Mutational analysis of a nanobody against a class II aldolase/adducin family protein

The target is a class II aldolase/adducin family protein from Chloroflexota.

Target sequence: MKWEKERKAVLETACKMLELGLTVGSSGNVSLRLGGEELLAITPSGHYYDELSPEDIIVTDFEGEVIEGEGAPSIELMMHVAIYKARPDVRAIVHFHSPFASVVAVMGDEIPPILEDQKVFLRGEVKVVPHLPPGSKELAEEVVKALGMQNAVILQNHGAVCVGPGLKEALNACLYLEKTAMAFVFATLAGRARLSHPGERRWT

Starting nanobody sequence, numbered sequentially: EVQLQASGGGLVQAGGSLRLSCAASRSISEFYVMGWYRQAPGKQRELVASINSDGRTAYPDSVKGRFAISRDNAENTVYLQMNSLKPEDTAVYYCNTVTPDLKTFWGQGTQVTVSS

In silico complex, binder last:
Amino acid sequence: MKWEKERKAVLETACKMLELGLTVGSSGNVSLRLGGEELLAITPSGHYYDELSPEDIIVTDFEGEVIEGEGAPSIELMMHVAIYKARPDVRAIVHFHSPFASVVAVMGDEIPPILEDQKVFLRGEVKVVPHLPPGSKELAEEVVKALGMQNAVILQNHGAVCVGPGLKEALNACLYLEKTAMAFVFATLAGRARLSHPGERRWT
Amino acid sequence: EVQLQASGGGLVQAGGSLRLSCAASRSISEFYVMGWYRQAPGKQRELVASINSDGRTAYPDSVKGRFAISRDNAENTVYLQMNSLKPEDTAVYYCNTVTPDLKTFWGQGTQVTVSS
């Protein structure tokens, strides 16, 4: 099997994404840039990750042509390709649907720099991309723009994307995004709760 | 719509240095990234250096510490300084860029040959 080590690593990362609660069912996708060439290994569309084997991971070029594997690549393939084109330092991408990143995706608010590990692992603020059709050129362009040089971006009414120099770093960034989103959501709710009940606060 | 002109290749002895240049037909401050790639006979093209719009650089381990990418926005030119050259660095070197509409443009190759 060509690219066996890399395809196995992509599958293992997708399975770990599911185990860690970063996604449910068959949602989300994971890719790895192959060497310095314009190739990537990516999860297939429409499959439960715990039912896949390494040969089900698809290898494509940056034009979307399937080089290895028999299934269809993720419908988000072109979003992954766009990021790899704009960010040669990025070698792995995880798209996921975690609970608190999803809350922020519904809120539509950018997460400002609020935690130290956010600065270290996500490289700053986390922007929210406007809601656009999955697989569209427009979504890919807005994701690249919003991601900038950071390691995370949230997709309004959809989910989130994290990137890294390898699969471990990209998956780790997902965990830090989820933690950061949780802190942001609860801090926001606490402020709104106090403002919603001013009469009760006079008994402090 | 972007033309890239790579130059500066040649023959050099092992341990020597070369500086490659990539001149662009448009302002390089507009691009997401500019990169240098190489392709040796019978091998796949590989990245050797990149520089992003904010000046951050990236290198594979095979050249890290020996190669340095830089840019000059006023001259619309990106440079690759190659030091401590080895025979395995022998390849055709290409520069490329990615524009805001996510199109990739490649320059013509320049041959680098490192003799022992």
């Amino acid at each position: 099997m060509k690219w066996e080590k890399e395809r196995k690593a992509v599958l293992e990362t997708a399975c770990k994404m599911l185990e860690l609660g970063l996604t449910v069912g068959s949602s989300g996708n994971v890719s790895l840039r192959l060497g310095g060439e314009e190739l990537l290994a990516i999860t297939p569309s429409g499959h439960y990750y715990d039912e896949l084997s390494p040969e089900d991971i698809i290898v494509t070029d940056f034009e979307g042509e399937v080089i290895e594997g028999e299934g269809a690549p993720s419908i988000e393939l072109m979003m992954h390709v766009a990021i790899y084109k704009a960010r040669p330092d990025v070698r792995a991408i995880v798209h996921f649907h975690s609970p608190f990143a999803s809350v922020v995706a519904v809120m539509g608010d950018e997460i400002p720099p609020i935690l130290e590990d956010q600065k270290v692992f996500l490289r700053g603020e986390v922007k929210v991309v406007p809601h656009l059709p999955p697989g569209s050129k427009e979504l890919a362009e807005e994701v690249v723009k919003a991601l900038g040089m950071q390691n995370a971006v949230i997709l309004q009414n959809h989910g989130a994307v994290c990137v890294g120099p390898g699969l471990k770093e990209a998956l780790n960034a997902c965990l830090y995004l989820e933690k950061t989103a949780m802190a942001f959501v609860f801090a926001t709710l606490a402020g709104r709760a106090r403002l919603s009940h001013p009469g009760e606060r006079r008994w402090t | 719509e972007v033309q890239l002109q790579a130059s500066g290749g040649g023959l050099v002895q092992a341990g020597g240095s070369l500086r490659l240049s990539c001149a662009a037909s448009r302002s390089i401050s507009e691009f997401y990234v500019m990169g240098w790639y190489r392709q040796a006979p019978g091998k796949q093209r590989e990245l050797v250096a990149s520089i992003n719009s904010d000046g951050r650089t990236a290198y594979p381990d095979s050249v890290k510490g020996r190669f340095a990418i830089s840019r000059d926005n006023a001259e619309n030119t990106v440079y690759l300084q190659m030091n401590s050259l080895k025979p395995e660095d022998t390849a055709v070197y290409y520069c490329n860029t990615v524009t805001p509409d996510l199109k990739t443009f490649w320059g013509q190759g320049t041959q680098v040959t490192v003799s022992s």

All structures and binding effects described here are model predictions, not experimental findings.

Introduced into the binder, V33M, V98K and L102Y give a severely compromised predicted affinity. In the parent, Val33 of CDR1 rests on target Ala86 and Pro88, while in CDR3 Val98 meets target Lys85 and Leu102 meets target Glu141 and Val144. The variant cannot be placed reliably. Repulsion between the new lysine and Lys85 is one possible cause, and crowding by the larger side chains another.

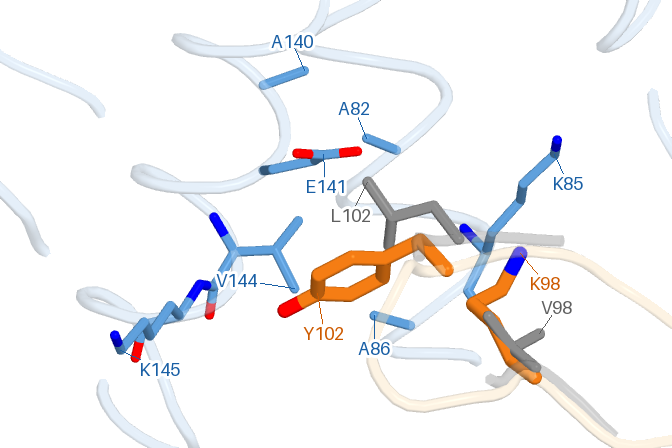
L102Y and V98K overlaid on the parent's pose near target Lys85, Glu141 and Val144, with old side chains gray, new ones orange and target residues blue. The close-ups each come from a single predicted structure, whose polar contacts are dashed; the text goes by what most predictions agree on, which may be fewer bonds.

D54E, R56N and A58S in CDR2 yield a binder expected to grip the target more firmly than the parent. Arg56 lies against target Arg123, whereas neutral Asn56 contacts target Met149, so relief of charge repulsion may contribute. Glu54 gives up the contact of Asp54 with Met149, and Ser58 only grazes target Asp89, on which Ala58 rests. Elsewhere, binder Gln44 reaches target Gly35 and Leu102 reaches target Ala82. This design becomes the parent.

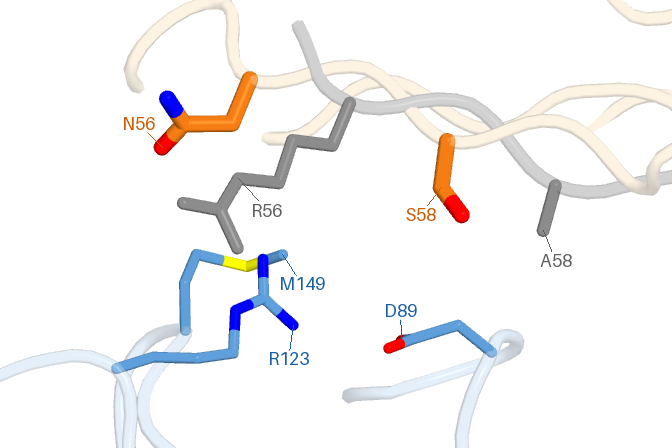
R56N and A58S with target Asp89, Arg123 and Met149.

Modelling V33D, N52S and D101R suggests much poorer binding, and no dependable pose emerges. Binder Asn52 and Asp101 only brush target Met149 and Glu141, respectively. Val33, however, covers nonpolar Ala86 and Pro88 of the target, where burying a carboxylate is probably costly.

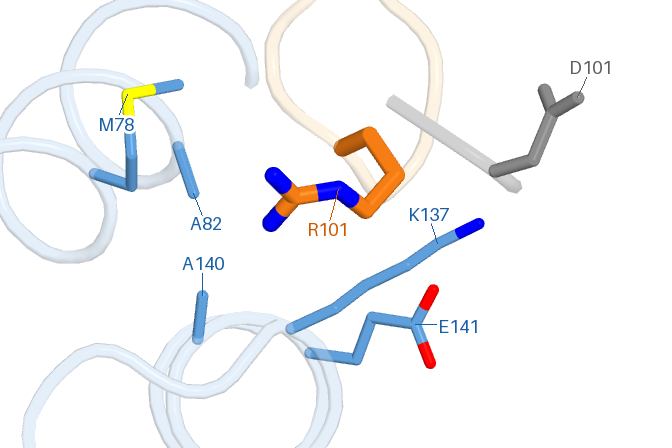
D101R overlaid on the parent's pose near target Lys137, Ala140 and Glu141.

For the Y32H and V33F variant, the computed verdict is a greatly impaired binder. These CDR1 mutations shrink the ring that lies on target Val144 and enlarge the side chain facing target Ala86 and Pro88. Either could spoil the nonpolar fit, but the new complex is too uncertain to tell.

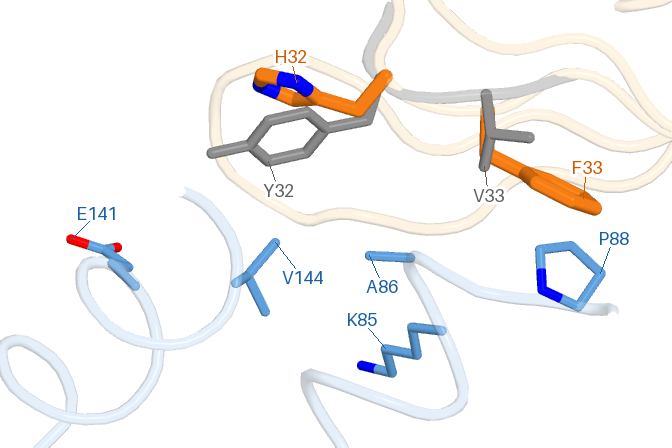
V33F and Y32H overlaid on the parent's pose near target Ala86, Pro88 and Val144.

Y32D and V98I are evaluated for their effect on binding, and the prediction is strongly unfavorable. No convincing binding mode is found. Aspartate is presumably a poor substitute for an aromatic ring against target Val144, and isoleucine adds bulk where Val98 already meets target Lys85.

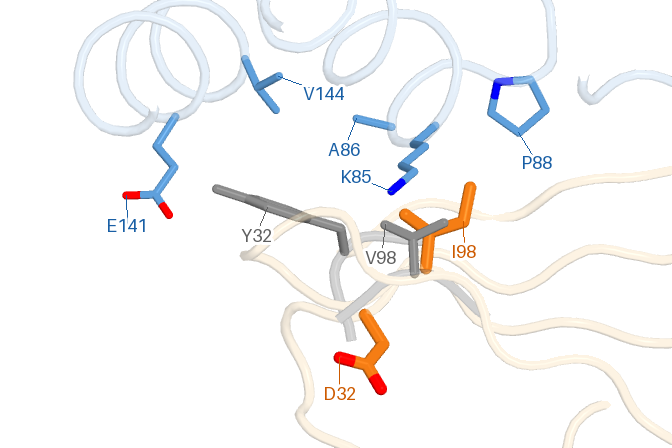
V98I and Y32D overlaid on the parent's pose near target Lys85 and Val144.

Introduced into CDR2, N52Y and S58R sharply reduce the modelled affinity and leave the binder's placement unresolved. The parent's Asn52 and Ser58 just skim target Met149 and Asp89. Although arginine could in principle pair with Asp89, the larger residues may not fit, and a positive charge returns to the loop near target Arg123.

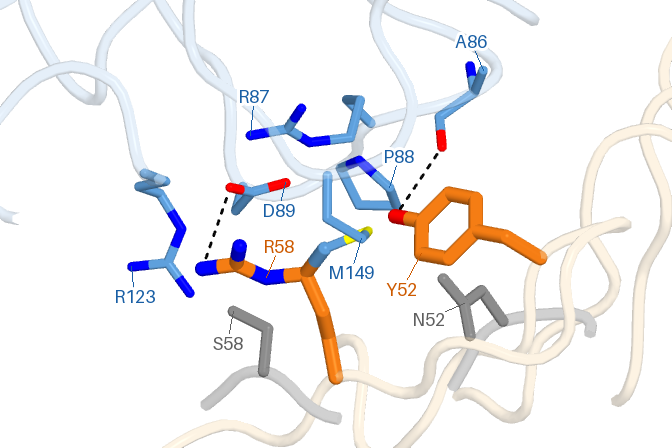
N52Y and S58R with target Asp89, Arg123 and Met149.

V33R and S50L yield a binder predicted to hold the target far less firmly. Binder Val33 and Ser50 both sit against target Pro88. The variant has no trustworthy pose, but a long charged residue and a bulkier aliphatic one plausibly overfill the space around this proline.

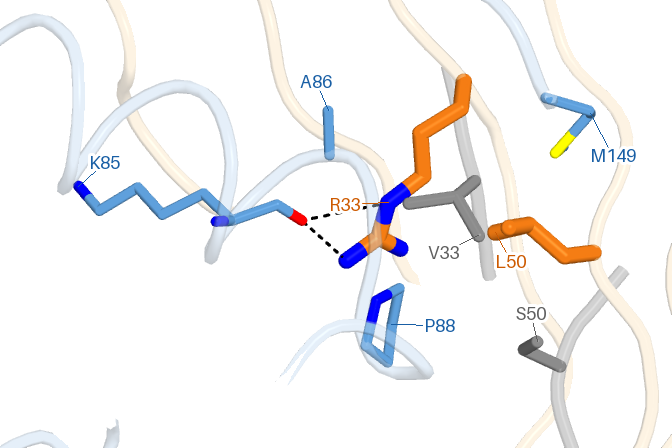
V33R and S50L with target Ala86, Pro88 and Met149.

Modelling V33T, N56S and V98Y suggests poorer binding. Thr33, similar in shape to valine, keeps target Ala86 and Pro88 and hydrogen bonds to the backbone of target Lys85. Tyr98 spans Lys85 and Ala86, while Ser56 lets go of target Met149. The binder shifts, gaining a hydrogen bond from Tyr37 to target Glu38 and contacts from Ser58 to Pro88 and from Leu102 to target Ala140. These gains apparently fail to offset the loss of the Leu102 backbone hydrogen bond to Lys85 and of the framework contacts of Gln44 and Leu47 with target Gly35 and Pro88.

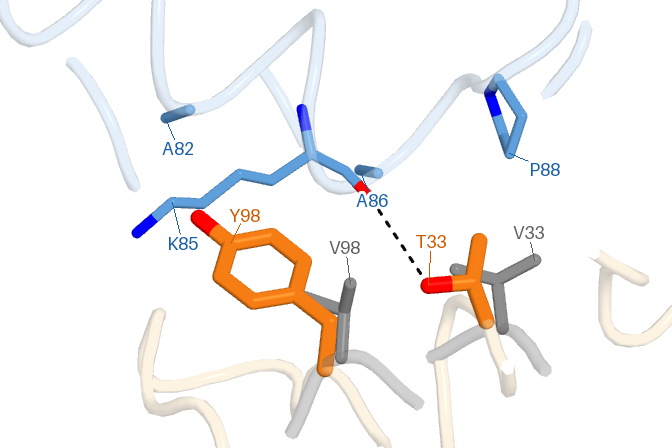
V33T and V98Y with target Lys85, Ala86 and Pro88.

For the S50A and S58M variant, the predicted verdict is an improved binder. Ala50 stays on target Pro88 without a hydroxyl to accommodate. Where Ser58 hardly reaches target Asp89, Met58 lies across target Pro88, Asp89 and Met149. A flexible nonpolar chain seems to suit this largely hydrophobic patch, although binder Val33 loses touch with target Ala86. Both mutations are carried forward.

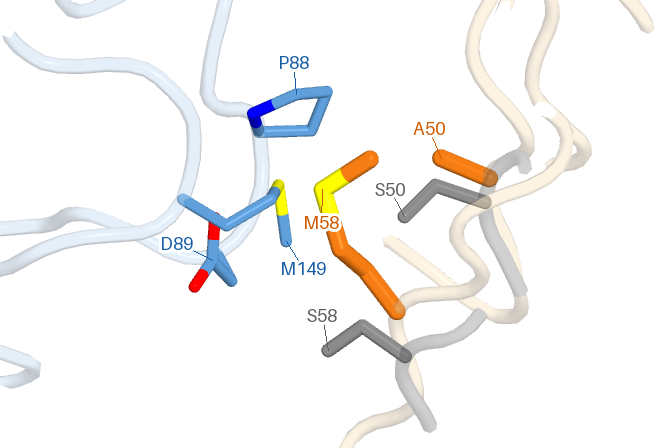
S58M and S50A with target Pro88, Asp89 and Met149.

V33L, V98I and L102I are assessed together, and the computed effect on binding is highly unfavorable. Leu33 adds target Ala86 to its Pro88 contact, and Ile98 stays on target Lys85. Ile102 keeps target Ala82 and the backbone hydrogen bond while also leaning on target Lys85, Glu141 and Val144. Binder Tyr32 gains a hydrogen bond to the Val144 backbone, and Ala50 parts from Pro88. These contacts, mostly gains, do not explain so large a decline.

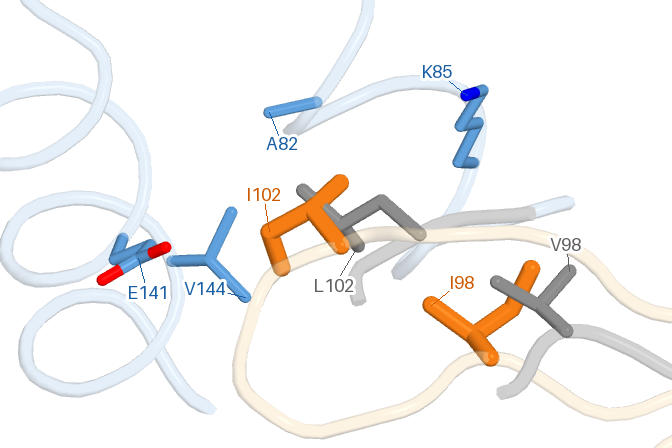
L102I and V98I with target Ala82, Lys85, Glu141 and Val144.

Introduced into the parent, V33F and V98Q give a much weaker predicted affinity, with no well-defined complex. Phenylalanine may be too large for the place of Val33 on target Pro88. Glutamine could hydrogen bond to target Lys85, but it sacrifices the compact nonpolar surface that Val98 offers that residue.

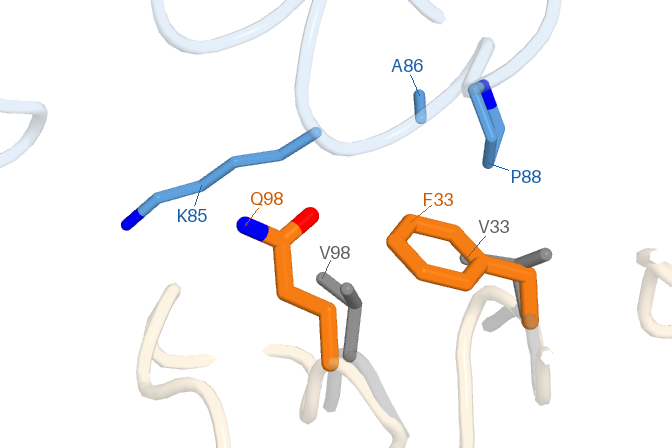
V33F and V98Q overlaid on the parent's pose near target Lys85, Ala86 and Pro88.

V98E and L102E yield a binder expected to grip far less firmly, and its orientation is uncertain. Acidic residues might seem natural partners for target Lys85, but the parent engages that lysine through Val98 and the backbone of Leu102, whose side chain meets target Ala82. Glutamates probably forfeit this nonpolar packing and may be repelled by target Glu141.

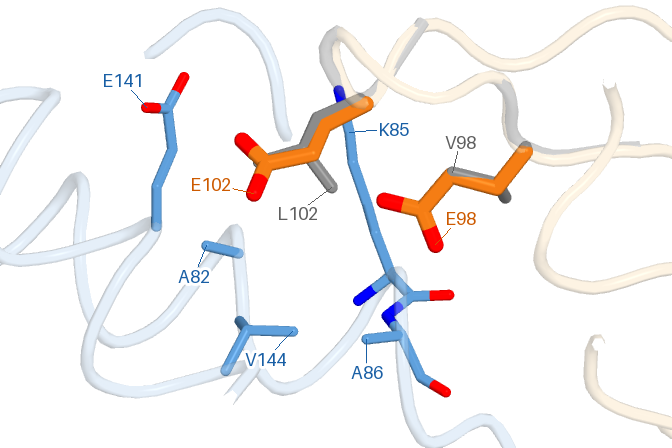
L102E and V98E overlaid on the parent's pose near target Ala82, Lys85 and Glu141.

Modelling I28L, P100L and L102F suggests better binding. Phe102 retains leucine's contact with target Ala82 and its backbone hydrogen bond to target Lys85, and extends over the target helix bearing Ala140, Glu141 and Val144. Binder Val33 also regains target Ala86. Positions 28 and 100 make no persistent target contact before or after, so the ring is the likeliest contributor, though effects on loop shape cannot be excluded. All three mutations pass into the parent.

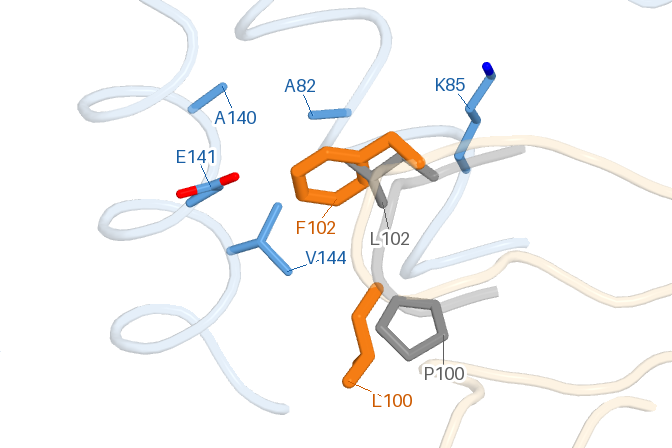
L102F and P100L with target Ala82, Lys85, Ala140, Glu141 and Val144.

For the Y32S, N52Y and F102M variant, the computed verdict is a severely impaired binder, lacking a credible pose. The design removes the rings of Tyr32 and Phe102 from target Val144 and adds bulk where Asn52 grazes target Met149. Lost hydrophobic coverage is a reasonable, unproven explanation.

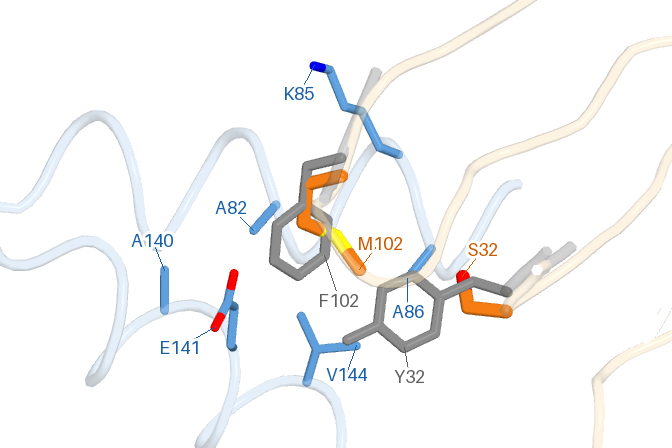
F102M and Y32S with target Ala82, Ala140, Glu141 and Val144.

V33L, M58W and T104Q are evaluated, and the binding prediction is strongly unfavorable. No reliable structure results. Binder Thr104 has only marginal contact with target Glu38 and Lys85, whereas Val33 and Met58 both press on target Pro88, so enlarging them may crowd the proline.

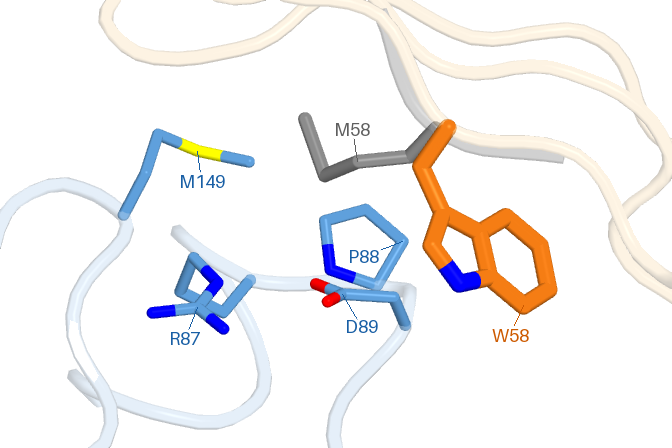
M58W overlaid on the parent's pose near target Pro88, Asp89 and Met149.

Introduced into CDR2, A50L and N56H greatly compromise the predicted affinity. Leu50 keeps target Pro88 and reaches target Met149, which His56 touches more lightly than Asn56 does. Binder Tyr37 gains Pro88 and Asn52 settles on Met149, but Val33 and Met58 both lose Pro88, and Gln44 leaves target Gly35. The leucine appears to wedge its neighbors off the proline.

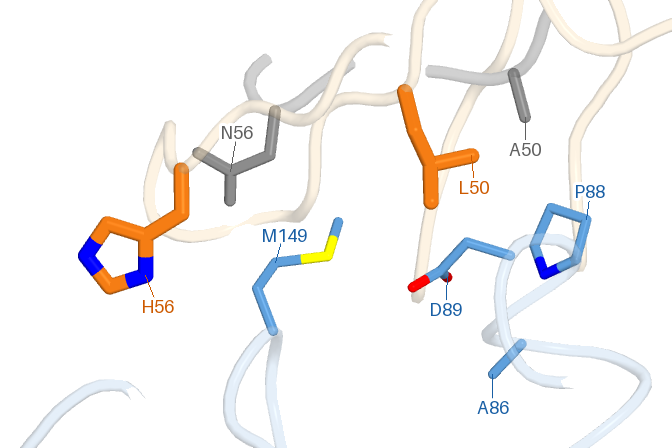
A50L and N56H with target Pro88 and Met149.

The best design overall carries I28L, S50A, D54E, R56N, A58M, P100L and L102F relative to the start. It is predicted to bind far better, with a confidently modelled interface.

Final sequence: EVQLQASGGGLVQAGGSLRLSCAASRSLSEFYVMGWYRQAPGKQRELVAAINSEGNTMYPDSVKGRFAISRDNAENTVYLQMNSLKPEDTAVYYCNTVTLDFKTFWGQGTQVTVSS

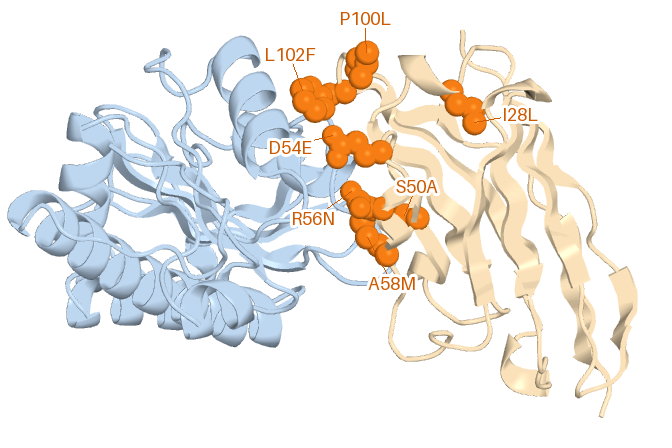
The whole final complex, with the target pale blue, the binder pale orange and side chains that differ from the start as orange spheres.

The predictions favor a closely fitted, mostly nonpolar interface. Target Pro88 is best surrounded by compact Val33, small Ala50, flexible Met58 and framework Leu47, with neutral Asn56 on target Met149. The target helices favor Tyr32 against Val144, Val98 against Lys85, and Phe102 reaching from Ala82 to Val144 while its backbone hydrogen bonds to Lys85. From the framework, Gln44 contacts target Gly35 and Gly36, hydrogen bonding to the Gly35 backbone, and Trp106 rests on target Glu38. The predictions disfavor extra bulk at binder positions 33 and 50, charge at 33, 98 or 102, positive residues near target Arg123, and replacement of Tyr32 or Val98. These preferences are inferred from combined mutations, and added contacts alone do not ensure better predicted binding.